# A Nanobody Against a DUF952 Protein, One Substitution at a Time

The surface covered by this nanobody was a proline-rich loop, together with nearby parts of helices and strands. It belonged to the target, a DUF952 domain-containing protein from Demequina.

The target sequence was: MNLENREYYYHLALAEFWPPAPGEPYEQSTIDSTLQQEGYIHLSRASQVRHVADKFYKGREDVILLTIDSELLDSRVEFEKSPDHELPFPHLFGPIMQRAVIHTDRVQLDEDGLLLLDQLLPV

The starting nanobody was: QVQLQESGGGLVQAGGSLRLSCAASGNISSIINMGWYRQAPGKEREFVAGILDEFTRYADSVKGRFTISRDNAKNTVYLQMNSLKPEDTAVYYCAAGTTTSEDLYWGQGTQVTVSS

Predicted starting complex, target first:
């Protein structure tokens, strides 16, 4: 559901990289890669976060969910298809400036070691 | 539109402690994060510690010795500096990032001198 006609993107960050120093941008992509290495930061729409969480972030206790206001991003976003997901993912071709992150949540694990996202994402 | 005022600097013996304060005023609602930088004579200004909401970050050289904290009711950020070393001698600057500017706002700085 798109409340207020704003588009939000989401990113799963590791606690060791959030927050950057004041004034510094965030430059990590999916786990184990950086903006410099991939050429973009991998983002998700709300419906896509579960897929990324289950594929790359199982069992982790150091994950922070970043809610990003697309209107505050300074670089272009292109939607690119991944082989293992039906819909293209938003790829940000530049860093995330801290002002673009309007909300954060520490992500807990459920009984099965999966990231507990149900109450953190819009319905 | 944000003003930052540091206090708490001074002269201290190696192994001692100091607590710095940074009071923010003006457009407080625009502040995203706050932190501390320092600059020793002849060196570049370097990051020390930052705080955004409940999240903190430290330079490797101060981890375990310095603690950053925030009192939201007073719009004040603190830097507790323990186990001080002569290489911690510097002018310490408070910095704030805001939603209204890509540049940081800076305080005037407070001198910390650690003697052996």
């Amino acid at each position: 559901m798109n409340l207020e006609n704003r588009e939000y993107y989401y990113h799963l960050a590791l606690a060791e990289f959030w927050p950057p120093a004041p004034g510094e941008p965030y430059e990590q992509s999916t786990i184990d890669s950086t903006l410099q290495q991939e050429g973009y930061i991998h983002l998700s729409r709300a419906s896509q976060v579960r897929h990324v969480a289950d594929k790359f972030y199982k069992g982790r206790e150091d994950v922070i969910l970043l809610t990003i206001d697309s209107e505050l991003l300074d670089s272009r976003v292109e939607f690119e298809k991944s082989p293992d997901h039906e819909l293209p993912f938003p790829h940000l071709f530049g860093p995330i400036m801290q002002r673009a992150v309007i909300h954060t949540d520490r992500v807990q694990l459920d009984e099965d070691g999966l990231l507990l996202l149900d109450q953190l994402l819009p319905v | 539109q944000v003003q930052l005022q540091e206090s708490g600097g001074g002269l201290v013996q190696a192994g001692g402690s100091l607590r710095l304060s940074c009071a923010a005023s003006g457009n407080i609602s625009s502040i995203i994060n706050m932190g501390w930088y320092r600059q020793a004579p002849g060196k570049e200004r370097e990051f020390v510690a930052g705080i955004l909401d409940e999240f903190t970050r430290y330079a490797d050289s101060v981890k375990g010795r310095f603690t950053i904290s925030r009192d939201n009711a007073k719009n004040t950020v603190y830097l507790q500096m323990n186990s001080l070393k002569p290489e911690d001698t510097a002018v310490y600057y408070c910095a704030a990032g805001t939603t209204t500017s890509e540049d940081l706002y800076w305080g005037q700085g407070t001198q910390v001198t650690v003697s052996s």

Every structure and binding outcome here came from computational prediction, with nothing measured. Residues are numbered sequentially along each chain, without an antibody numbering scheme.

The target's loop ran through W18, P19, P20, A21, P22 and G23. At the start, it met the binder's framework residues Y37 and F47 and all three of its recognition loops, the CDRs. CDR1 also reached the target's helical Q98 and R99, while CDR2 reached E16 and the strand residues I64, T104 and R106. Each mutant carried one substitution and was compared with the parent, meaning the best design up to that point.

## 1. S101->N

S101->N, in CDR3, was predicted to be harmless, leaving the design about level with its parent. Neither serine nor asparagine held a steady contact with the target, so this polar exchange probably had little to act on. The starting design remained the parent.

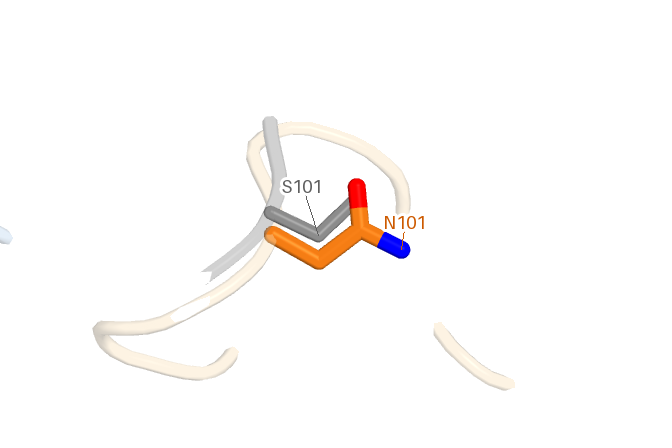
S101->N, with the old side chain gray and the new one orange; target residues, blue in close-ups, were too distant to draw. Only one of the repeated predictions is pictured each time, with dashes for its possible hydrogen bonds; some don't hold up in repeat predictions, and the text doesn't count them.

## 2. G50->A

In CDR2, G50->A was predicted to be helpful. Glycine had only grazed the target's P22, whereas alanine lightly brushed P19 through P22. Nearby, the binder's N33 gained a hydrogen bond to the target's P20 backbone, and packing increased at binder N33 and Y37 while thinning at F47 and F55. The added methyl may have settled the loop into a better seat. This mutant became the parent.

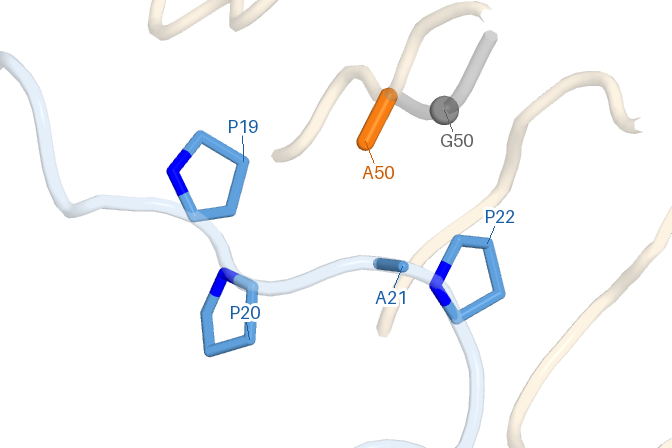
G50->A beside the target's P19, P20, A21 and P22.

## 3. G97->L

The prediction for G97->L, in CDR3, was helpful, and leucine was carried forward. Where glycine had scarcely reached the target's P22, leucine rested against both P22 and Q98, plausibly filling a gap with nonpolar surface. The binder's Y37 moved its hydrogen bond from the target's P22 backbone to that of G23, and binder E102 no longer sat near the like-charged target D74.

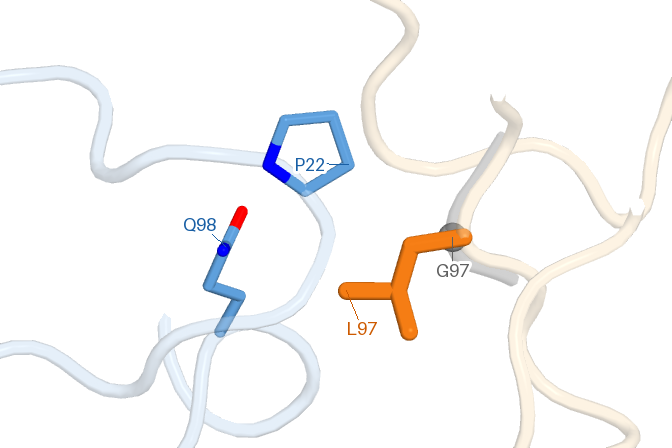
G97->L with the target's P22 and Q98.

## 4. N33->Q

Lengthening a CDR1 amide through N33->Q was predicted to be harmful. Glutamine kept the hydrogen bonds to the target's P20 backbone and Q98, and still lay against P22, but lost asparagine's packing with Q98. The binder's R57 also drew away from target E16 and F17. The extra methylene may have forced its neighbours to adjust, and asparagine stayed.

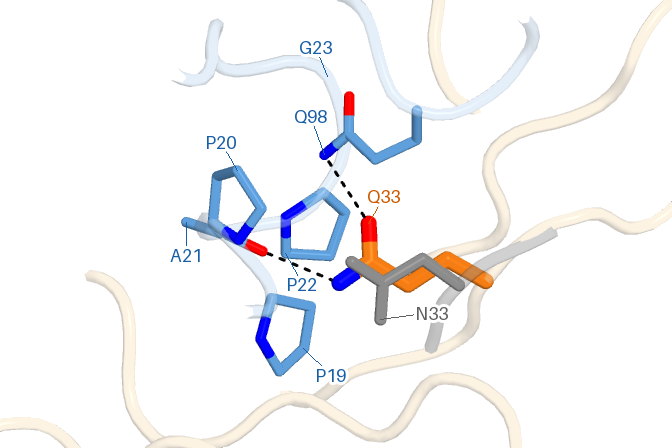
N33->Q among the target's P19 to G23 and Q98.

## 5. R57->Y

R57->Y, in CDR2, was predicted to be very harmful and was dropped. Arginine had stretched along the target from E16 to P20, hydrogen bonding to the P19 backbone. Tyrosine lay only against P20 and A21, without that bond. Its rigid ring probably could not present a polar group where the backbone could use it.

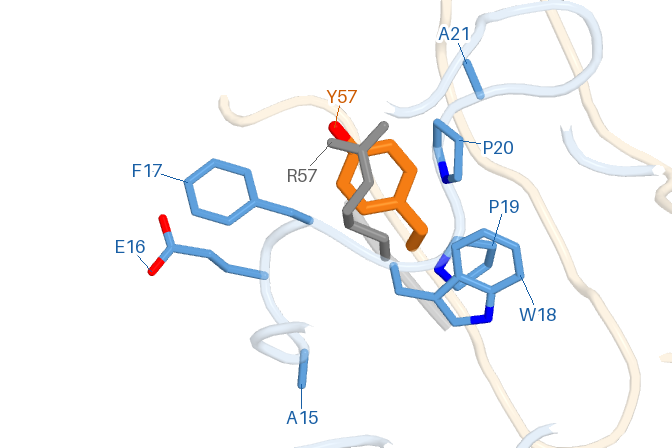
R57->Y alongside the target's A15 to A21.

## 6. R57->N

At the same position, R57->N was predicted to be helpful. Asparagine gave up arginine's broad packing but hydrogen bonded to the target backbone at both E16 and P19, while the binder's A50 settled against target P22. Taken together, arginine, tyrosine and asparagine suggested that backbone hydrogen bonding mattered more here than size or positive charge. This mutant became the parent.

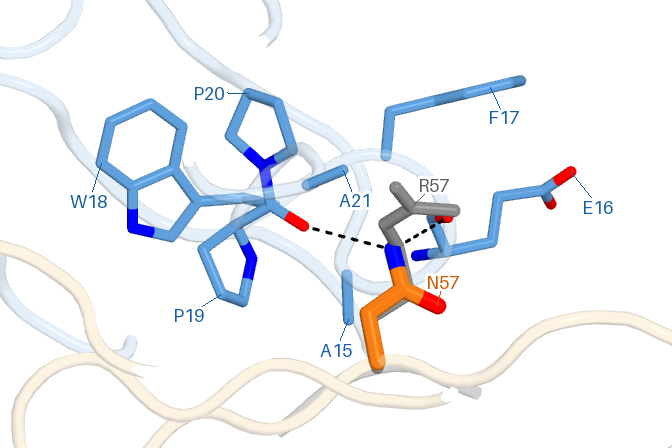
R57->N alongside the target's A15 to A21.

## 7. E102->D

Shortening a CDR3 acid with E102->D came out as harmless in the prediction, with no real gain. Glutamate had lacked a steady partner, and aspartate formed a salt bridge with the target's R99. Such pairs often yield little because both charges must shed water, which may have applied here. The parent was kept.

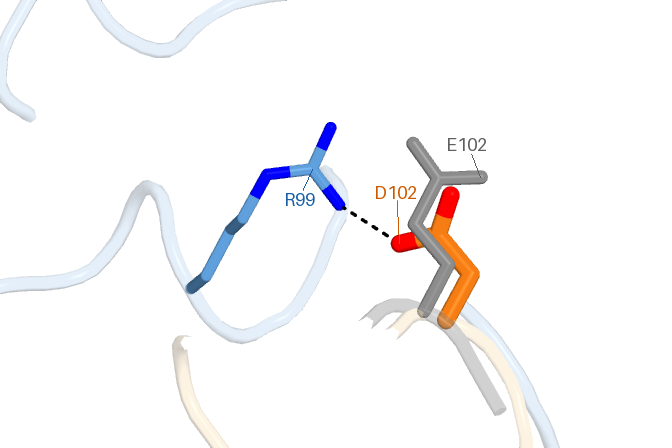
E102->D near the target's R99.

## 8. I32->F

The CDR1 substitution I32->F was predicted to be harmful. Isoleucine had leaned on the target's R99, but phenylalanine leaned on Q98 instead, and the binder's A50 lost its packing with target P22. The larger ring may have fitted this helical patch less well, and isoleucine was retained.

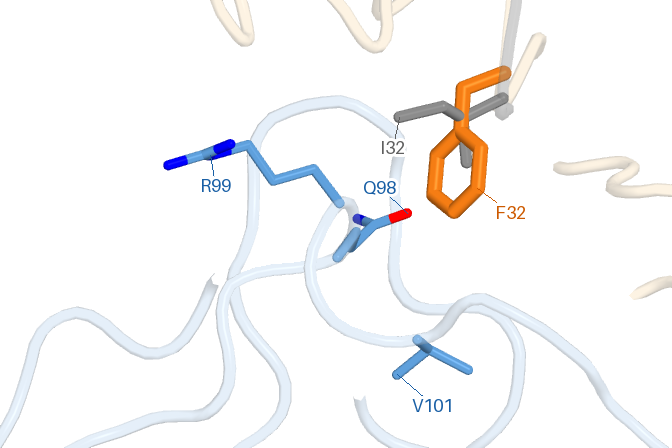
I32->F with the target's Q98, R99 and V101.

## 9. F55->Y

Adding a hydroxyl in CDR2, F55->Y, was predicted to be harmless but no improvement. Tyrosine covered the same target residues as phenylalanine, namely W18, I64, T104 and R106, and added a hydrogen bond to T104. The shared aromatic ring seemed to do the useful work. The parent stood.

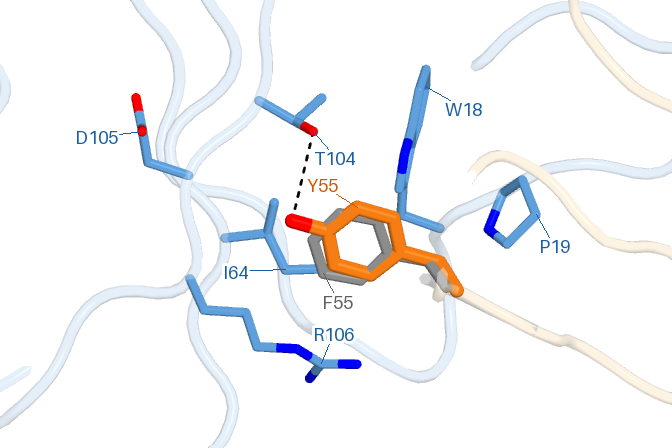
F55->Y with target residues including W18, I64, T104 and R106.

## 10. L104->I

L104->I, in CDR3, was predicted to be neutral and was not adopted. Both isomers sat against the target's P22 and G23. Among the shifts around them, binder A95 gained packing with that proline while binder A50 lost it. Either branched hydrocarbon apparently served to cover this end of the loop.

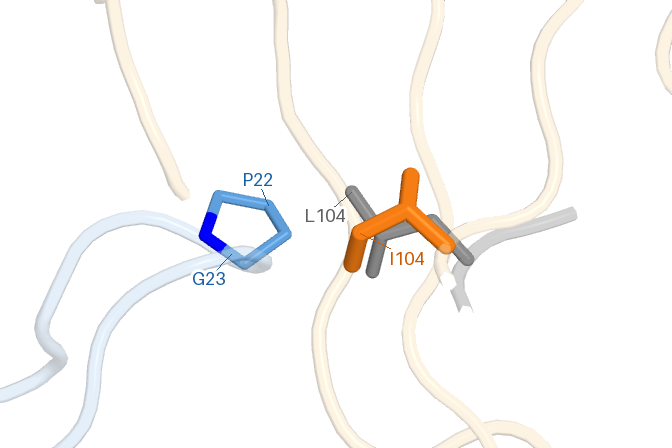
L104->I beside the target's P22 and G23.

## 11. D53->E

For D53->E, in CDR2, the predicted effect was harmless, with the design about unchanged. Aspartate had only skimmed the target's T104, and the longer glutamate reached it with a hydrogen bond. As with the binder's Y55, bonding to this threonine brought no evident benefit, so aspartate stayed.

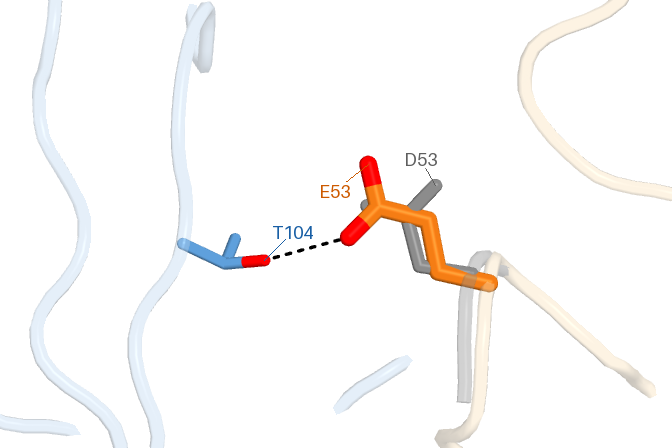
D53->E near the target's T104.

## 12. G35->R

G35->R, in CDR1, was predicted to be severely harmful. Glycine had been just within reach of the target's P22. With arginine, the nanobody could not be placed reliably on the target, leaving no new contacts to interpret. A long, charged side chain probably crowded the space that the proline occupied. The mutant was discarded.

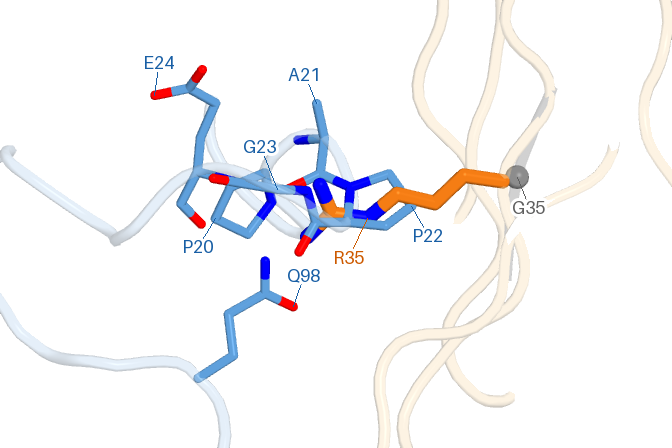
G35->R laid onto the parent's pose, with the target's P20 to E24 and Q98.

## 13. M34->F

One position earlier in CDR1, M34->F was predicted to be harmless, and the parent was unchanged. Both residues made only marginal contact with the target's P22. This side chain usually points into a nanobody's core, which could explain why the interface was indifferent.

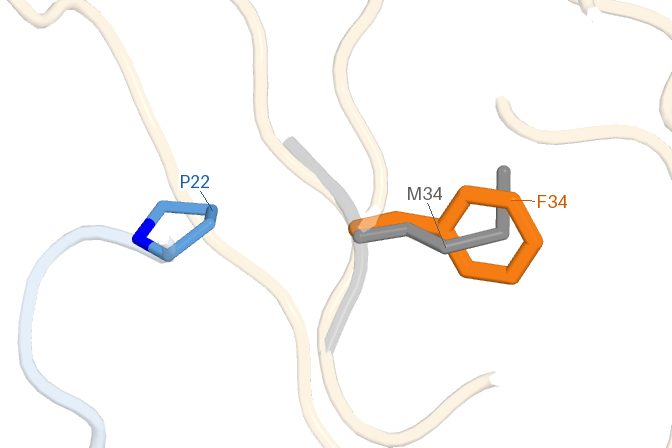
M34->F near the target's P22.

## 14. F55->P

Back in CDR2, F55->P was predicted to be strongly harmful. Proline met the target's W18 and P19 but gave up I64, T104 and R106. Since tyrosine had preserved those contacts and been tolerated, an aromatic ring spanning loop and strands appeared important, though proline may also have distorted the binder's backbone. Phenylalanine stayed.

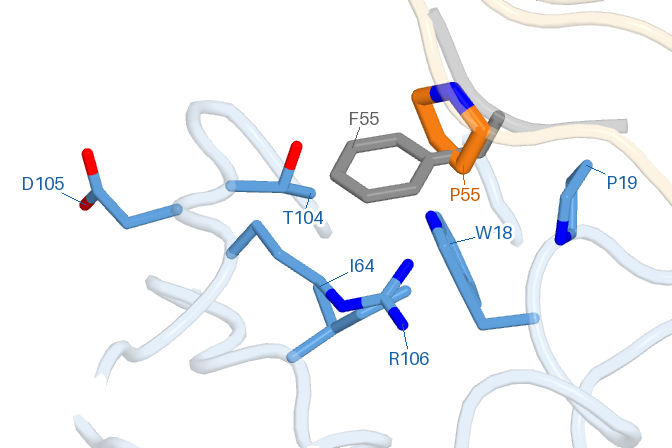
F55->P with target residues including W18, P19, I64, T104 and R106.

## 15. T98->E

A harmful effect was predicted for T98->E in the binder's CDR3, and it was not kept. Neither residue contacted the target steadily, so direct contacts did not explain the result. The effect may have been indirect: binder I32 left target R99, and binder Y37 lost its packing with target P22 while its hydrogen bond moved from the G23 backbone to that of P22.

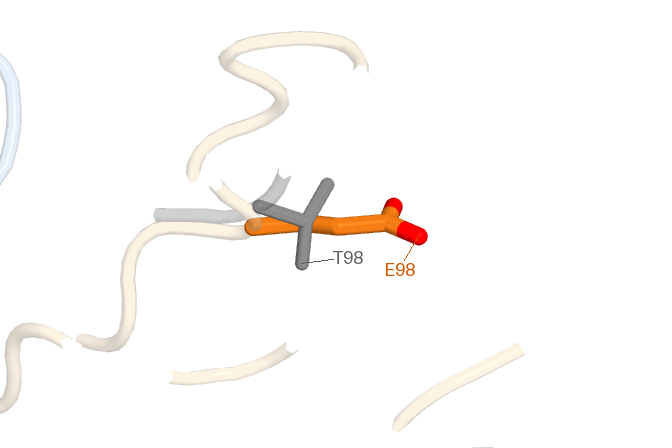
T98->E, with no target residue near enough to draw.

## 16. A50->L

Enlarging the CDR2 alanine through A50->L was predicted to be highly harmful. Alanine had nestled against the target's P22, whereas leucine yielded no trustworthy arrangement of the complex. The glycine, alanine and leucine series suggested a space with room for a methyl but not for a large branched group. Alanine remained.

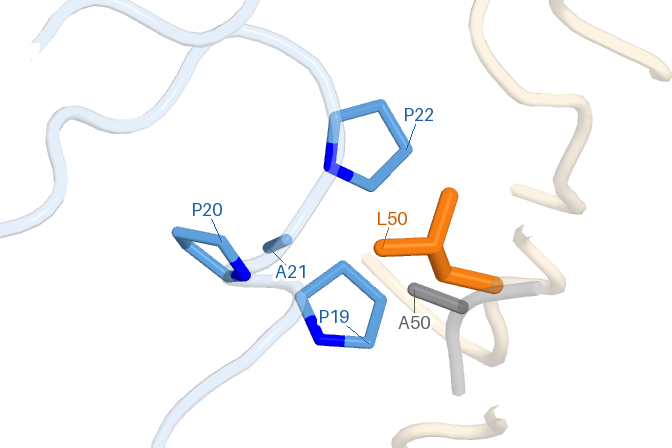
A50->L with the target's P19, P20, A21 and P22.

## 17. N33->I

N33->I, in CDR1, was predicted to be harmful and was set aside. Isoleucine lay against the target's P19, P22 and Q98, but its side chain could not make asparagine's hydrogen bonds to the P20 backbone and Q98. Glutamine had kept those bonds and still fared worse, so the position seemed to need both an amide and a short reach.

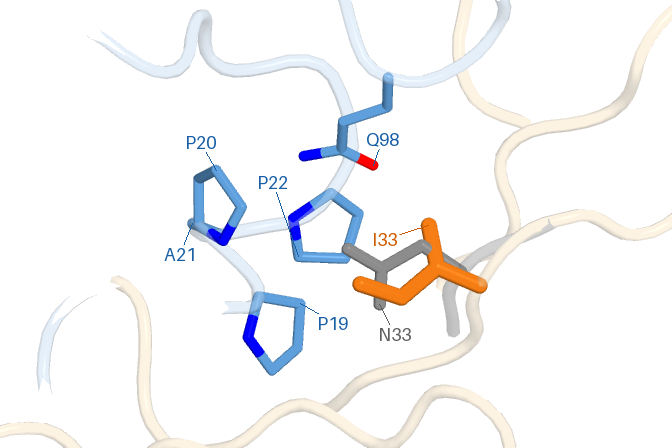
N33->I among the target's P19 to P22 and Q98.

## 18. T99->K

Introducing a positive charge into CDR3 with T99->K was predicted to be harmless, without benefit. Threonine had no lasting target contact, and lysine only brushed the target's R99, apparently too lightly for repulsion to matter. The parent was retained.

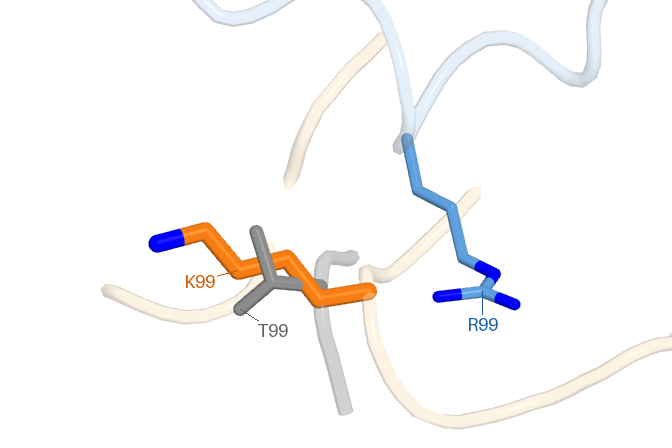
The binder's T99->K near the target's R99.

## 19. T99->D

The opposite charge, T99->D, was likewise predicted to be neutral. Aspartate also made just a glancing contact with the target's R99. With neither charge changing the outcome, this position probably lay at the fringe of the interface, and threonine stayed.

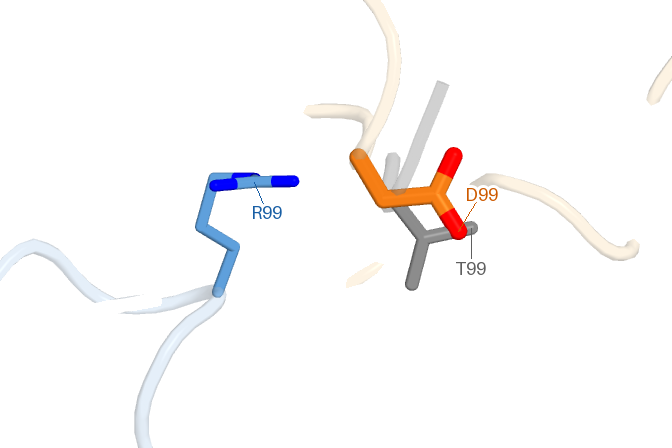
The binder's T99->D near the target's R99.

## The final design and what the target favored

The best design was mutant 6, which combined G50->A, G97->L and R57->N. It was predicted to be far better than the start, and its interface was modelled with confidence.

Its sequence was: QVQLQESGGGLVQAGGSLRLSCAASGNISSIINMGWYRQAPGKEREFVAAILDEFTNYADSVKGRFTISRDNAKNTVYLQMNSLKPEDTAVYYCAALTTTSEDLYWGQGTQVTVSS

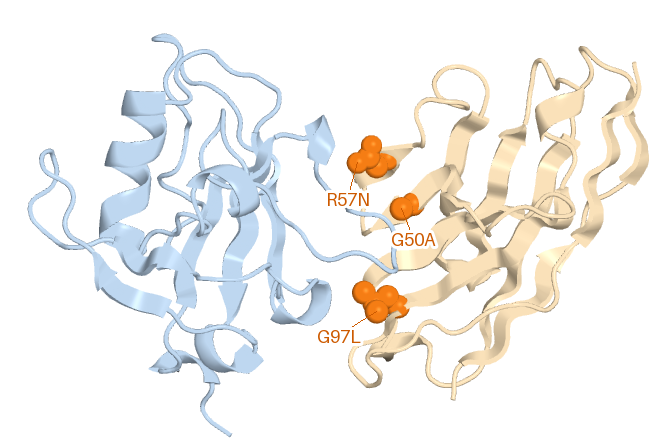
The final complex, with the target pale blue, the binder pale orange and side chains that differ from the start as orange spheres.

The predictions favored a close-fitting, largely nonpolar cradle around the target's P22. The binder built it from aromatic Y37 and F47, a small alanine at 50, leucine at 97, and leucine or isoleucine at 104. Beside that cradle, short amides were favored at binder positions 33 and 57, where they hydrogen bonded to the target backbone at E16, P19 and P20, and to Q98. Binder position 55 called for an aromatic ring joining the target's W18 to the strands. The binder's L52 covered target W18 and P19, and its I32 rested against target R99.

New polar contacts with the target's R99 or T104 brought no predicted advantage. The predictions weighed against a longer or nonpolar side chain at binder position 33, phenylalanine at 32 and glutamate at 98. They weighed most heavily against bulk at 35 or 50, tyrosine at 57, and proline in place of the aromatic ring at 55.